User: The target is peptidyl-tRNA hydrolase from Delphacidae.

Target sequence: MASPIIQYVLLRKDLQKKYKYSMGTVIAQVCQACLAANERFKTKPETVQYLKNYQSMPRVILQVDDEKALQQAEELLKSNNLDYHVWVEHPEVQTSIALRPYSESNVEEYMICFKLYK

Starting nanobody, numbered sequentially: QVQLQESGGGLVQAGGSLRLSCAASGRTFSTKGVGWFRQAPGKEREFVTAITADGSFTNYADSVKGRFTISRDNAKNTAYLQMNSLKPEDTAVYYCAGPASKGDTNPEENYYWGQGTQVTVSS

Predicted structure:
Amino acid sequence: MASPIIQYVLLRKDLQKKYKYSMGTVIAQVCQACLAANERFKTKPETVQYLKNYQSMPRVILQVDDEKALQQAEELLKSNNLDYHVWVEHPEVQTSIALRPYSESNVEEYMICFKLYK
Amino acid sequence: QVQLQESGGGLVQAGGSLRLSCAASGRTFSTKGVGWFRQAPGKEREFVTAITADGSFTNYADSVKGRFTISRDNAKNTAYLQMNSLKPEDTAVYYCAGPASKGDTNPEENYYWGQGTQVTVSS
Repeated sequence: MASPIIQYVLLRKDLQKKYKYSMGTVIAQVCQACLAANERFKTKPETVQYLKNYQSMPRVILQVDDEKALQQAEELLKSNNLDYHVWVEHPEVQTSIALRPYSESNVEEYMICFKLYK
Repeated sequence: QVQLQESGGGLVQAGGSLRLSCAASGRTFSTKGVGWFRQAPGKEREFVTAITADGSFTNYADSVKGRFTISRDNAKNTAYLQMNSLKPEDTAVYYCAGPASKGDTNPEENYYWGQGTQVTVSS
């Protein structure tokens, strides 16, 4: 059986402390990154299938501690030719990275490197 | 079925070093990332470090950066955790973990876990 399609997001943990973002603003970063990634990669078969099953769209939010950690995570994704979108909140704050939807088995070796956002 | 077995734990004085091994049975080890986690009594299990299948990317918890080094030898289906400058706060059961694709939205539910090896750092 094919592994489930999941969308992974890497979210900076320091946004409230460093930029005084409200919790709602932090949550919006995840939403915006996912919407942008889904639009950017909308023709990929896994994106089509994930969105078609709109009543069951599993998502995992992983933590990166700060901007440096987010940039290091981007380098990992880029070097392995993974598809993702970096969300930049005005004026120039990189807050989060959403991968496009992927079969879990195709990305799990990278995602094990990041802890769950708590 | 993949099984992970940790070894190399023990009692060591603060400032000392230990090297943990995580041996995998089966052939999926070389295609998967590997993580080390630890759990002190009364605390939640916490991320320590992880390495990608080809070893090109590593991540470390802040509490261990500069003191711990993860590595792997894919020919031996083994990952290693070199722990230097050990502190009493490093006392825990150390677990290795690998991805299992179980489809859970809690990533830790999607891992194979070893049985753990005790590391005790005396002051």

All structures and binding effects here are computed predictions, not experimental measurements.

The first trial is S101Y in the binder's CDR3, where serine hydrogen-bonds to target E108 through both backbone and side chain. What happens?

Model: Computed binding goes down sharply, and the model cannot place the binder reliably. A bulky ring may fit poorly where serine makes close polar contacts. The starting design remains the reference.

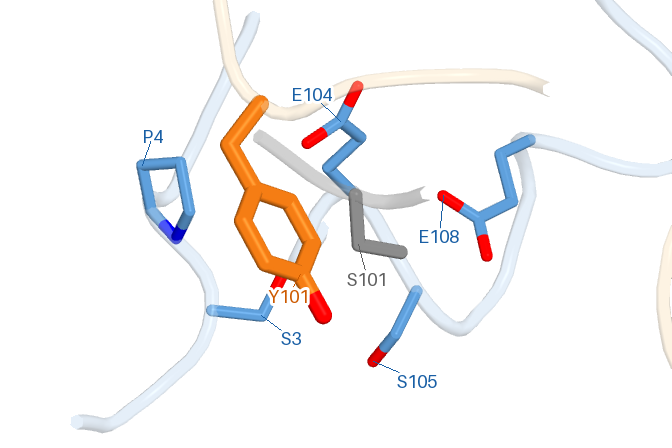
Binder S101Y near target E104, S105 and E108, with the old side chain gray, the new one orange and target residues blue. Throughout, dashed lines are the polar contacts of just the one model drawn; the discussion ignores those that don't recur across predictions.

User: What about S101R with G35M? In CDR1, G35 only grazes target I112.

Model: The modelled interaction gets much weaker, with no dependable pose. Arginine might seem suited to the nearby target glutamates, but both substitutions add bulk, and either could be responsible.

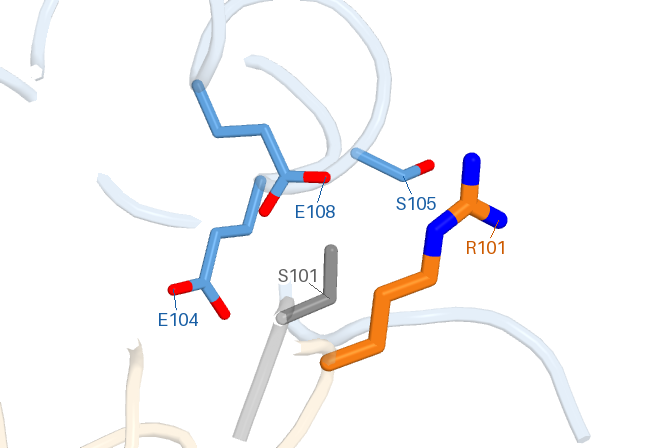
S101R laid onto the reference pose, near target E104, S105 and E108.

User: Next come G33A in CDR1 and T52P in CDR2. G33 brushes target E109 and I112, while T52 lightly touches target L76, E109, Y110 and C113.

Model: This pair comes out far behind in the prediction. A33 rests against target E109 and P52 against C113, and binder K65 gains a salt bridge to target D65. However, binder K32, P99 and G103 lose contacts with target E108, I112 and E104, respectively. Restricting the backbone may shift the loops.

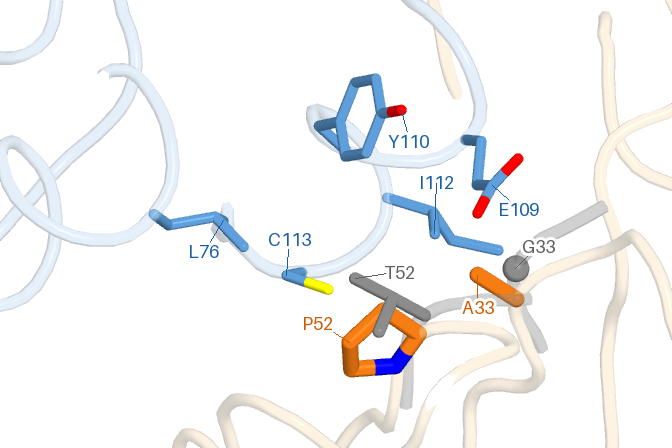
T52P and G33A beside target L76, E109, Y110, I112 and C113.

User: And K32I with N59S? K32 in CDR1 forms a salt bridge with target E108, and N59 in CDR2 hydrogen-bonds to the backbone of target C113.

Model: Computed binding is essentially unchanged, so the reference stays. I32 only skims target E109, S59 keeps the hydrogen bond and packs against C113, and binder T52 settles against target Y110. The salt bridge may be dispensable, or the new packing may offset its loss.

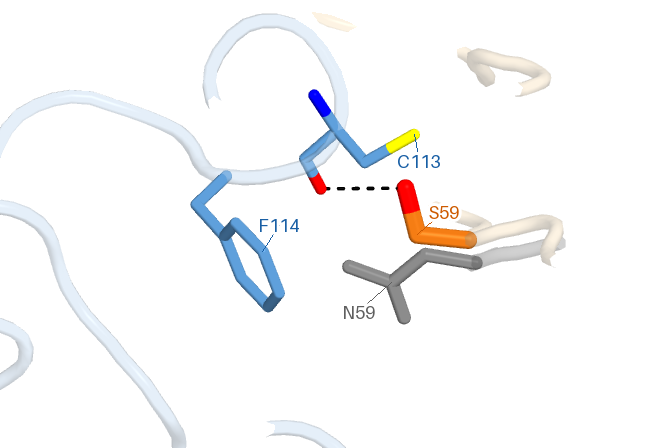
N59S next to target C113 and F114.

User: How does K102Y fare? This CDR3 lysine has just a glancing contact with target E104.

Model: It is predicted to bind far more weakly, and its placement is uncertain. So faint a contact does not explain that, though the lysine may matter for loop shape or for its charge near an acidic surface.

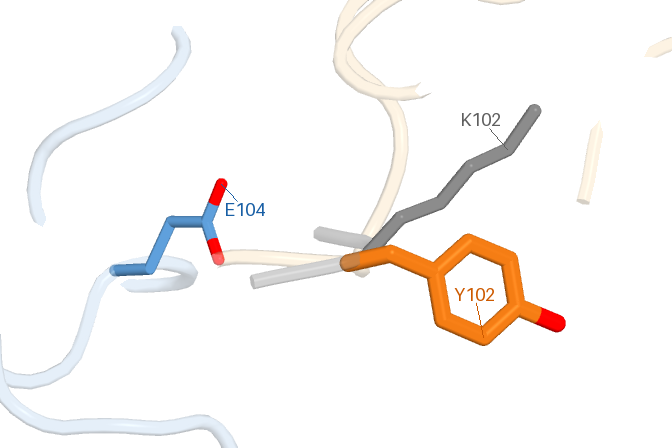
K102Y overlaid on the reference pose, near target E104.

User: Take G35D with P107N. G35 grazes target I112, and P107 in CDR3 lies against target V60 and L116.

Model: The modelled interface deteriorates badly, leaving no trustworthy pose. Both substitutions bring polar groups toward hydrophobic residues, which is probably costly, but their effects cannot be separated.

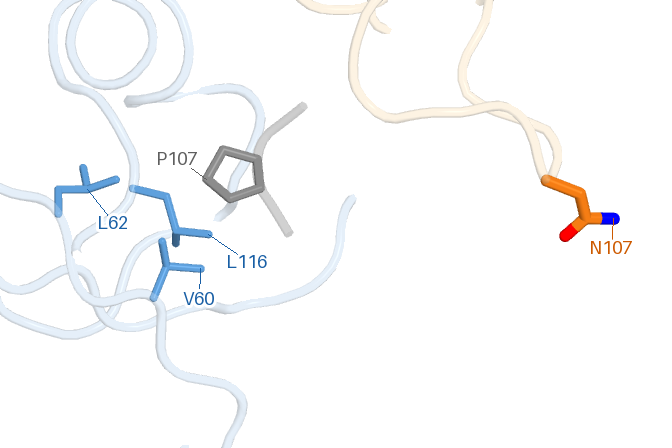
P107N laid onto the reference pose, near target V60, L62 and L116.

User: What of V34Y with S101K? V34 in CDR1 hardly reaches target I112, and S101 has its hydrogen bonds to target E108.

Model: Computed binding goes down steeply, and no reliable arrangement emerges. Lysine may be a poor stand-in for the compact serine, or tyrosine may disturb the base of CDR1.

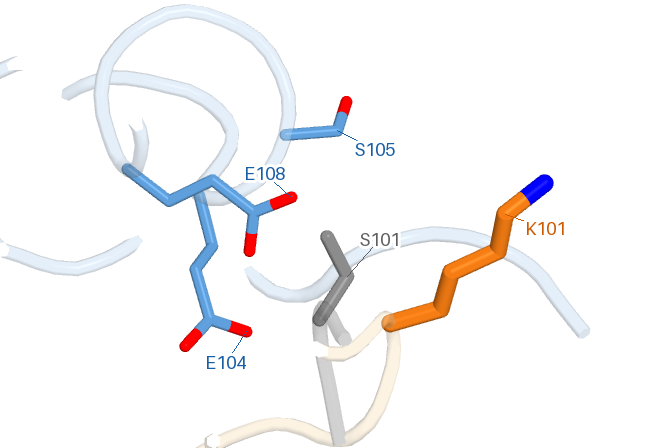
S101K near target E104, S105 and E108.

User: Now consider P107F and Y111F in CDR3. P107 contacts target V60 and L116, and Y111 leans on target I112.

Model: The modelled interface improves, and this becomes the reference. F107 keeps proline's partners and also reaches target Y8, L62 and M111, while F111 stays on I112. Binder N110 gains packing against target E104, although the K32 salt bridge and the G103 hydrogen bond disappear. Filling a hydrophobic patch with F107 is the likeliest reason, but neither substitution is tested alone.

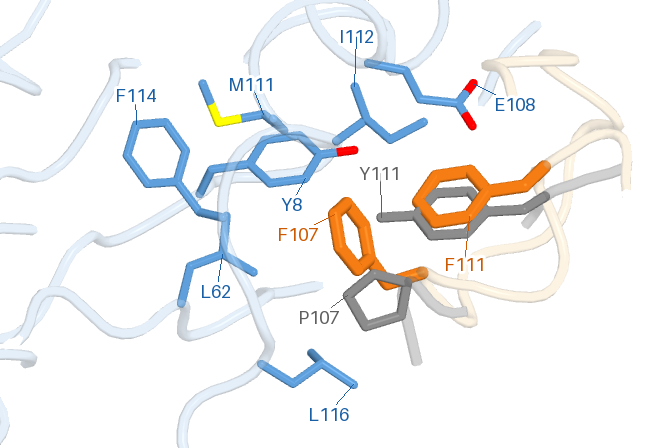
P107F and Y111F among target Y8, L62, E108, M111, I112, F114 and L116.

User: From there, what do G103V and F111Y do? G103 in CDR3 brushes target P4 and E104, and F111 sits against target I112.

Model: The variant falls far behind in the prediction and has no credible pose. The starting design accommodates Y111, so suspicion falls more on valine, which may hinder a turn that glycine allows.

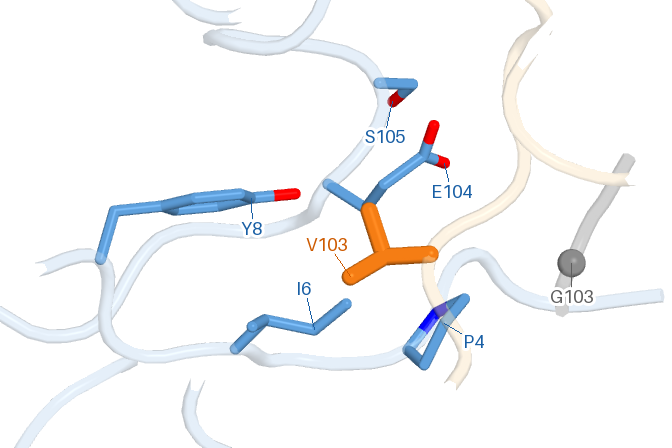
G103V overlaid on the reference pose, near target P4, I6, Y8, E104 and S105.

User: How about S101A with T105S? S101 now rests on target S105 besides bonding to E108, and T105 in CDR3 packs against target P4 and P58.

Model: The modelled interaction gets much weaker. A101 contacts target E104 and loses both bonds to E108, while S105 trades its packing for a hydrogen bond to the backbone of target R59. Binder G103 regains its bond to target E104. The lost hydroxyl and lost methyl could each contribute.

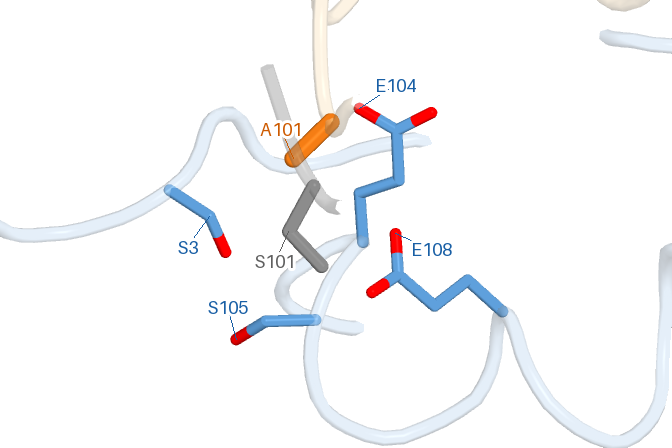
S101A near target S3, E104, S105 and E108.

User: Next are I51M and E108A. I51 in CDR2 scarcely touches target C113, and the binder's own E108, in CDR3, lies against target L116.

Model: This design is predicted to bind more weakly. M51 remains marginal, and A108 has no lasting target contact. Lost packing against target L116 is a plausible cause, though methionine may play a part.

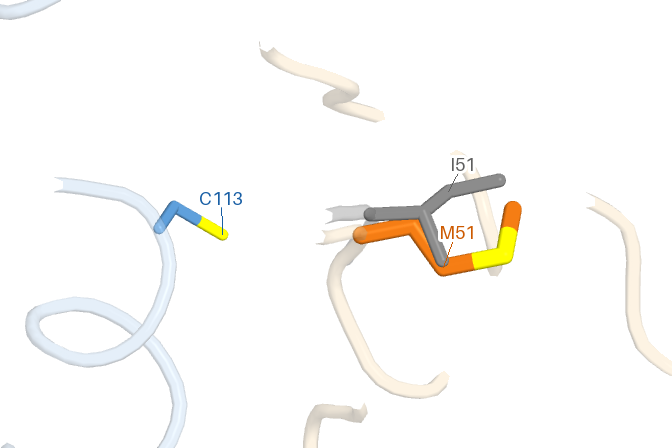
I51M beside target C113.

User: And T31Q with S101D? T31 in CDR1 skims target E109, while S101 engages target S105 and E108.

Model: Computed binding goes down. Q31 still only skims target E109. D101 keeps the contact with target S105 and hydrogen-bonds to S3, but loses the bonds to E108 and sits close to E104. Those lost bonds and the repulsion between like charges probably hurt.

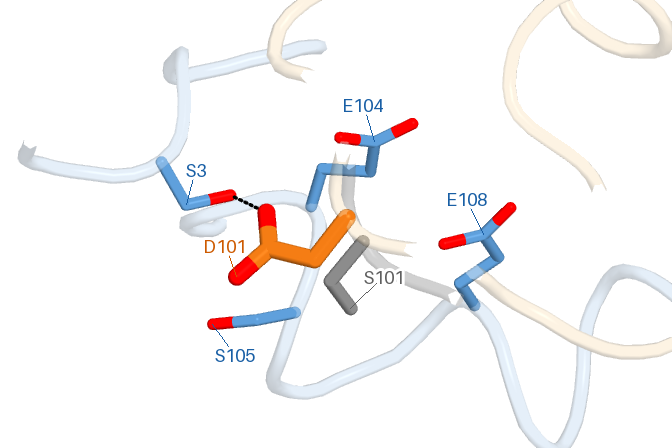
S101D among target S3, E104, S105 and E108.

User: What does T52D do alone? In the reference, T52 packs against target L76.

Model: It comes out ahead in the prediction and becomes the reference. D52 still contacts target L76, while binder K32 now rests on target E109 and binder G33 forms a backbone-to-backbone hydrogen bond with it. Aspartate is no natural partner for leucine, so the benefit may be indirect, through better seating of CDR1.

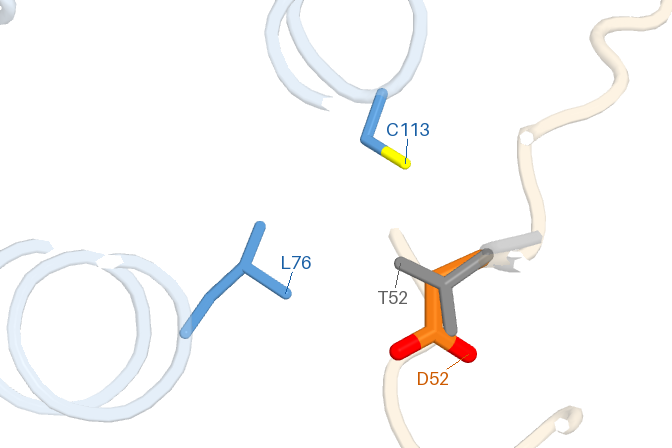
T52D near target L76 and C113.

User: What about S101Y on this reference, where serine still contacts target S105 and bonds twice to E108?

Model: The modelled interface deteriorates, though less drastically than in the first trial. Y101 packs against target S105 and E108, keeps the backbone bond and adds a hydrogen bond to E109. It loses the side-chain bond to E108, which the new contacts apparently do not make up for.

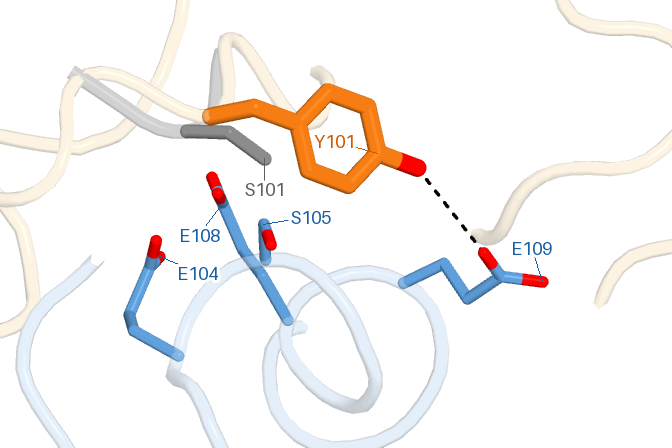
S101Y among target E104, S105, E108 and E109.

User: Consider A100G with D104S in CDR3. A100 bonds to target E108 through its backbone, and D104 brushes target P4, I6 and E104.

Model: The modelled interaction gets stronger, making this the reference. Both positions keep their contacts, and binder N110 gains a hydrogen bond to target E104. Serine removes a negative charge near that glutamate, and glycine may let the loop relax; either could help.

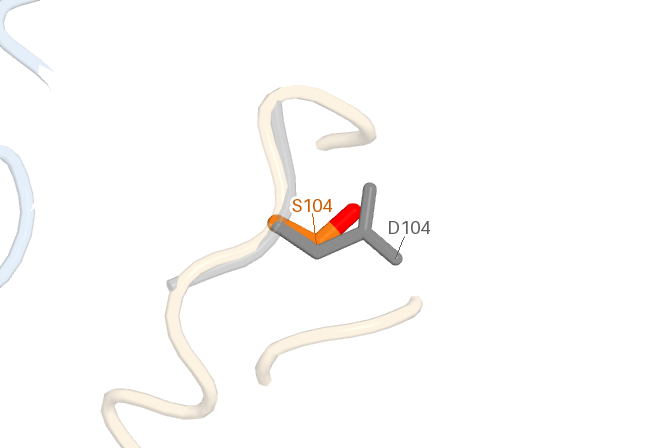
Close-up of D104S, with no target residue near enough to draw.

User: And V34I, where valine just grazes target I112?

Model: Computed binding stays about level, and the reference is kept. I34 touches target I112 just as lightly, so the extra carbon seems to add little.

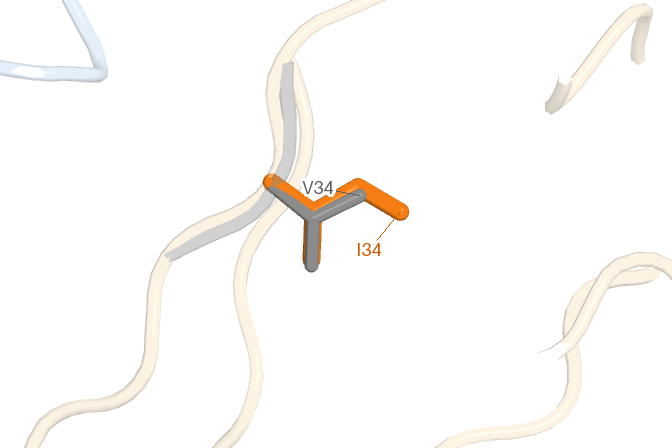
Close-up of V34I, with no target residue within drawing range.

User: Which design is best overall, and what does this target want?

Model: The best carries T52D, A100G, D104S, P107F and Y111F. It is predicted to bind far more tightly than the start, with a confidently modelled interface.

Final sequence: QVQLQESGGGLVQAGGSLRLSCAASGRTFSTKGVGWFRQAPGKEREFVTAIDADGSFTNYADSVKGRFTISRDNAKNTAYLQMNSLKPEDTAVYYCAGPGSKGSTNFEENFYWGQGTQVTVSS

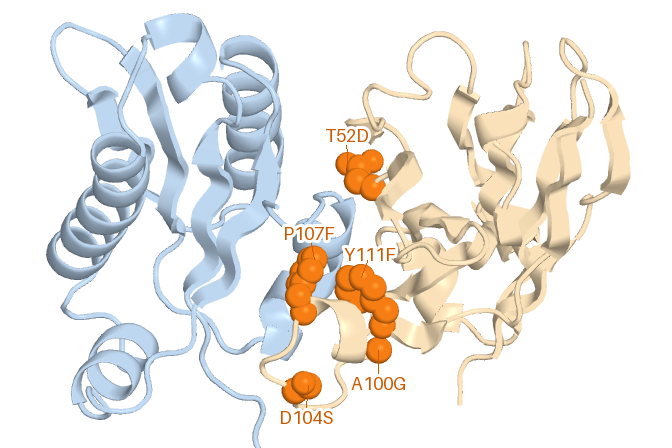
The final complex, with the target pale blue, the binder pale orange and side chains that differ from the start as orange spheres.

The predictions favor aromatic side chains on the target's hydrophobic surfaces: binder F107 against target Y8, V60, L62, M111 and L116, F111 against I112, and the untested F57 against Q72, L76, C113 and F114. Binder T105 and E108 add packing that appears worth keeping.

Along the target's acidic stretch, they favor precise hydrogen bonds: binder G100 and S101 to target E108, G33 to E109, and N110 to E104. Every variant that replaces S101 falls behind in the prediction. Aspartate is preferred at binder position 52, and either asparagine or serine at 59 can bond to the backbone of target C113.

The predictions argue against replacing binder S101 or putting tyrosine at 102. Less certainly, because these come from paired substitutions, they disfavor larger residues at binder G35 and G103, proline at 52, a polar residue at 107, and negative charge near target E104.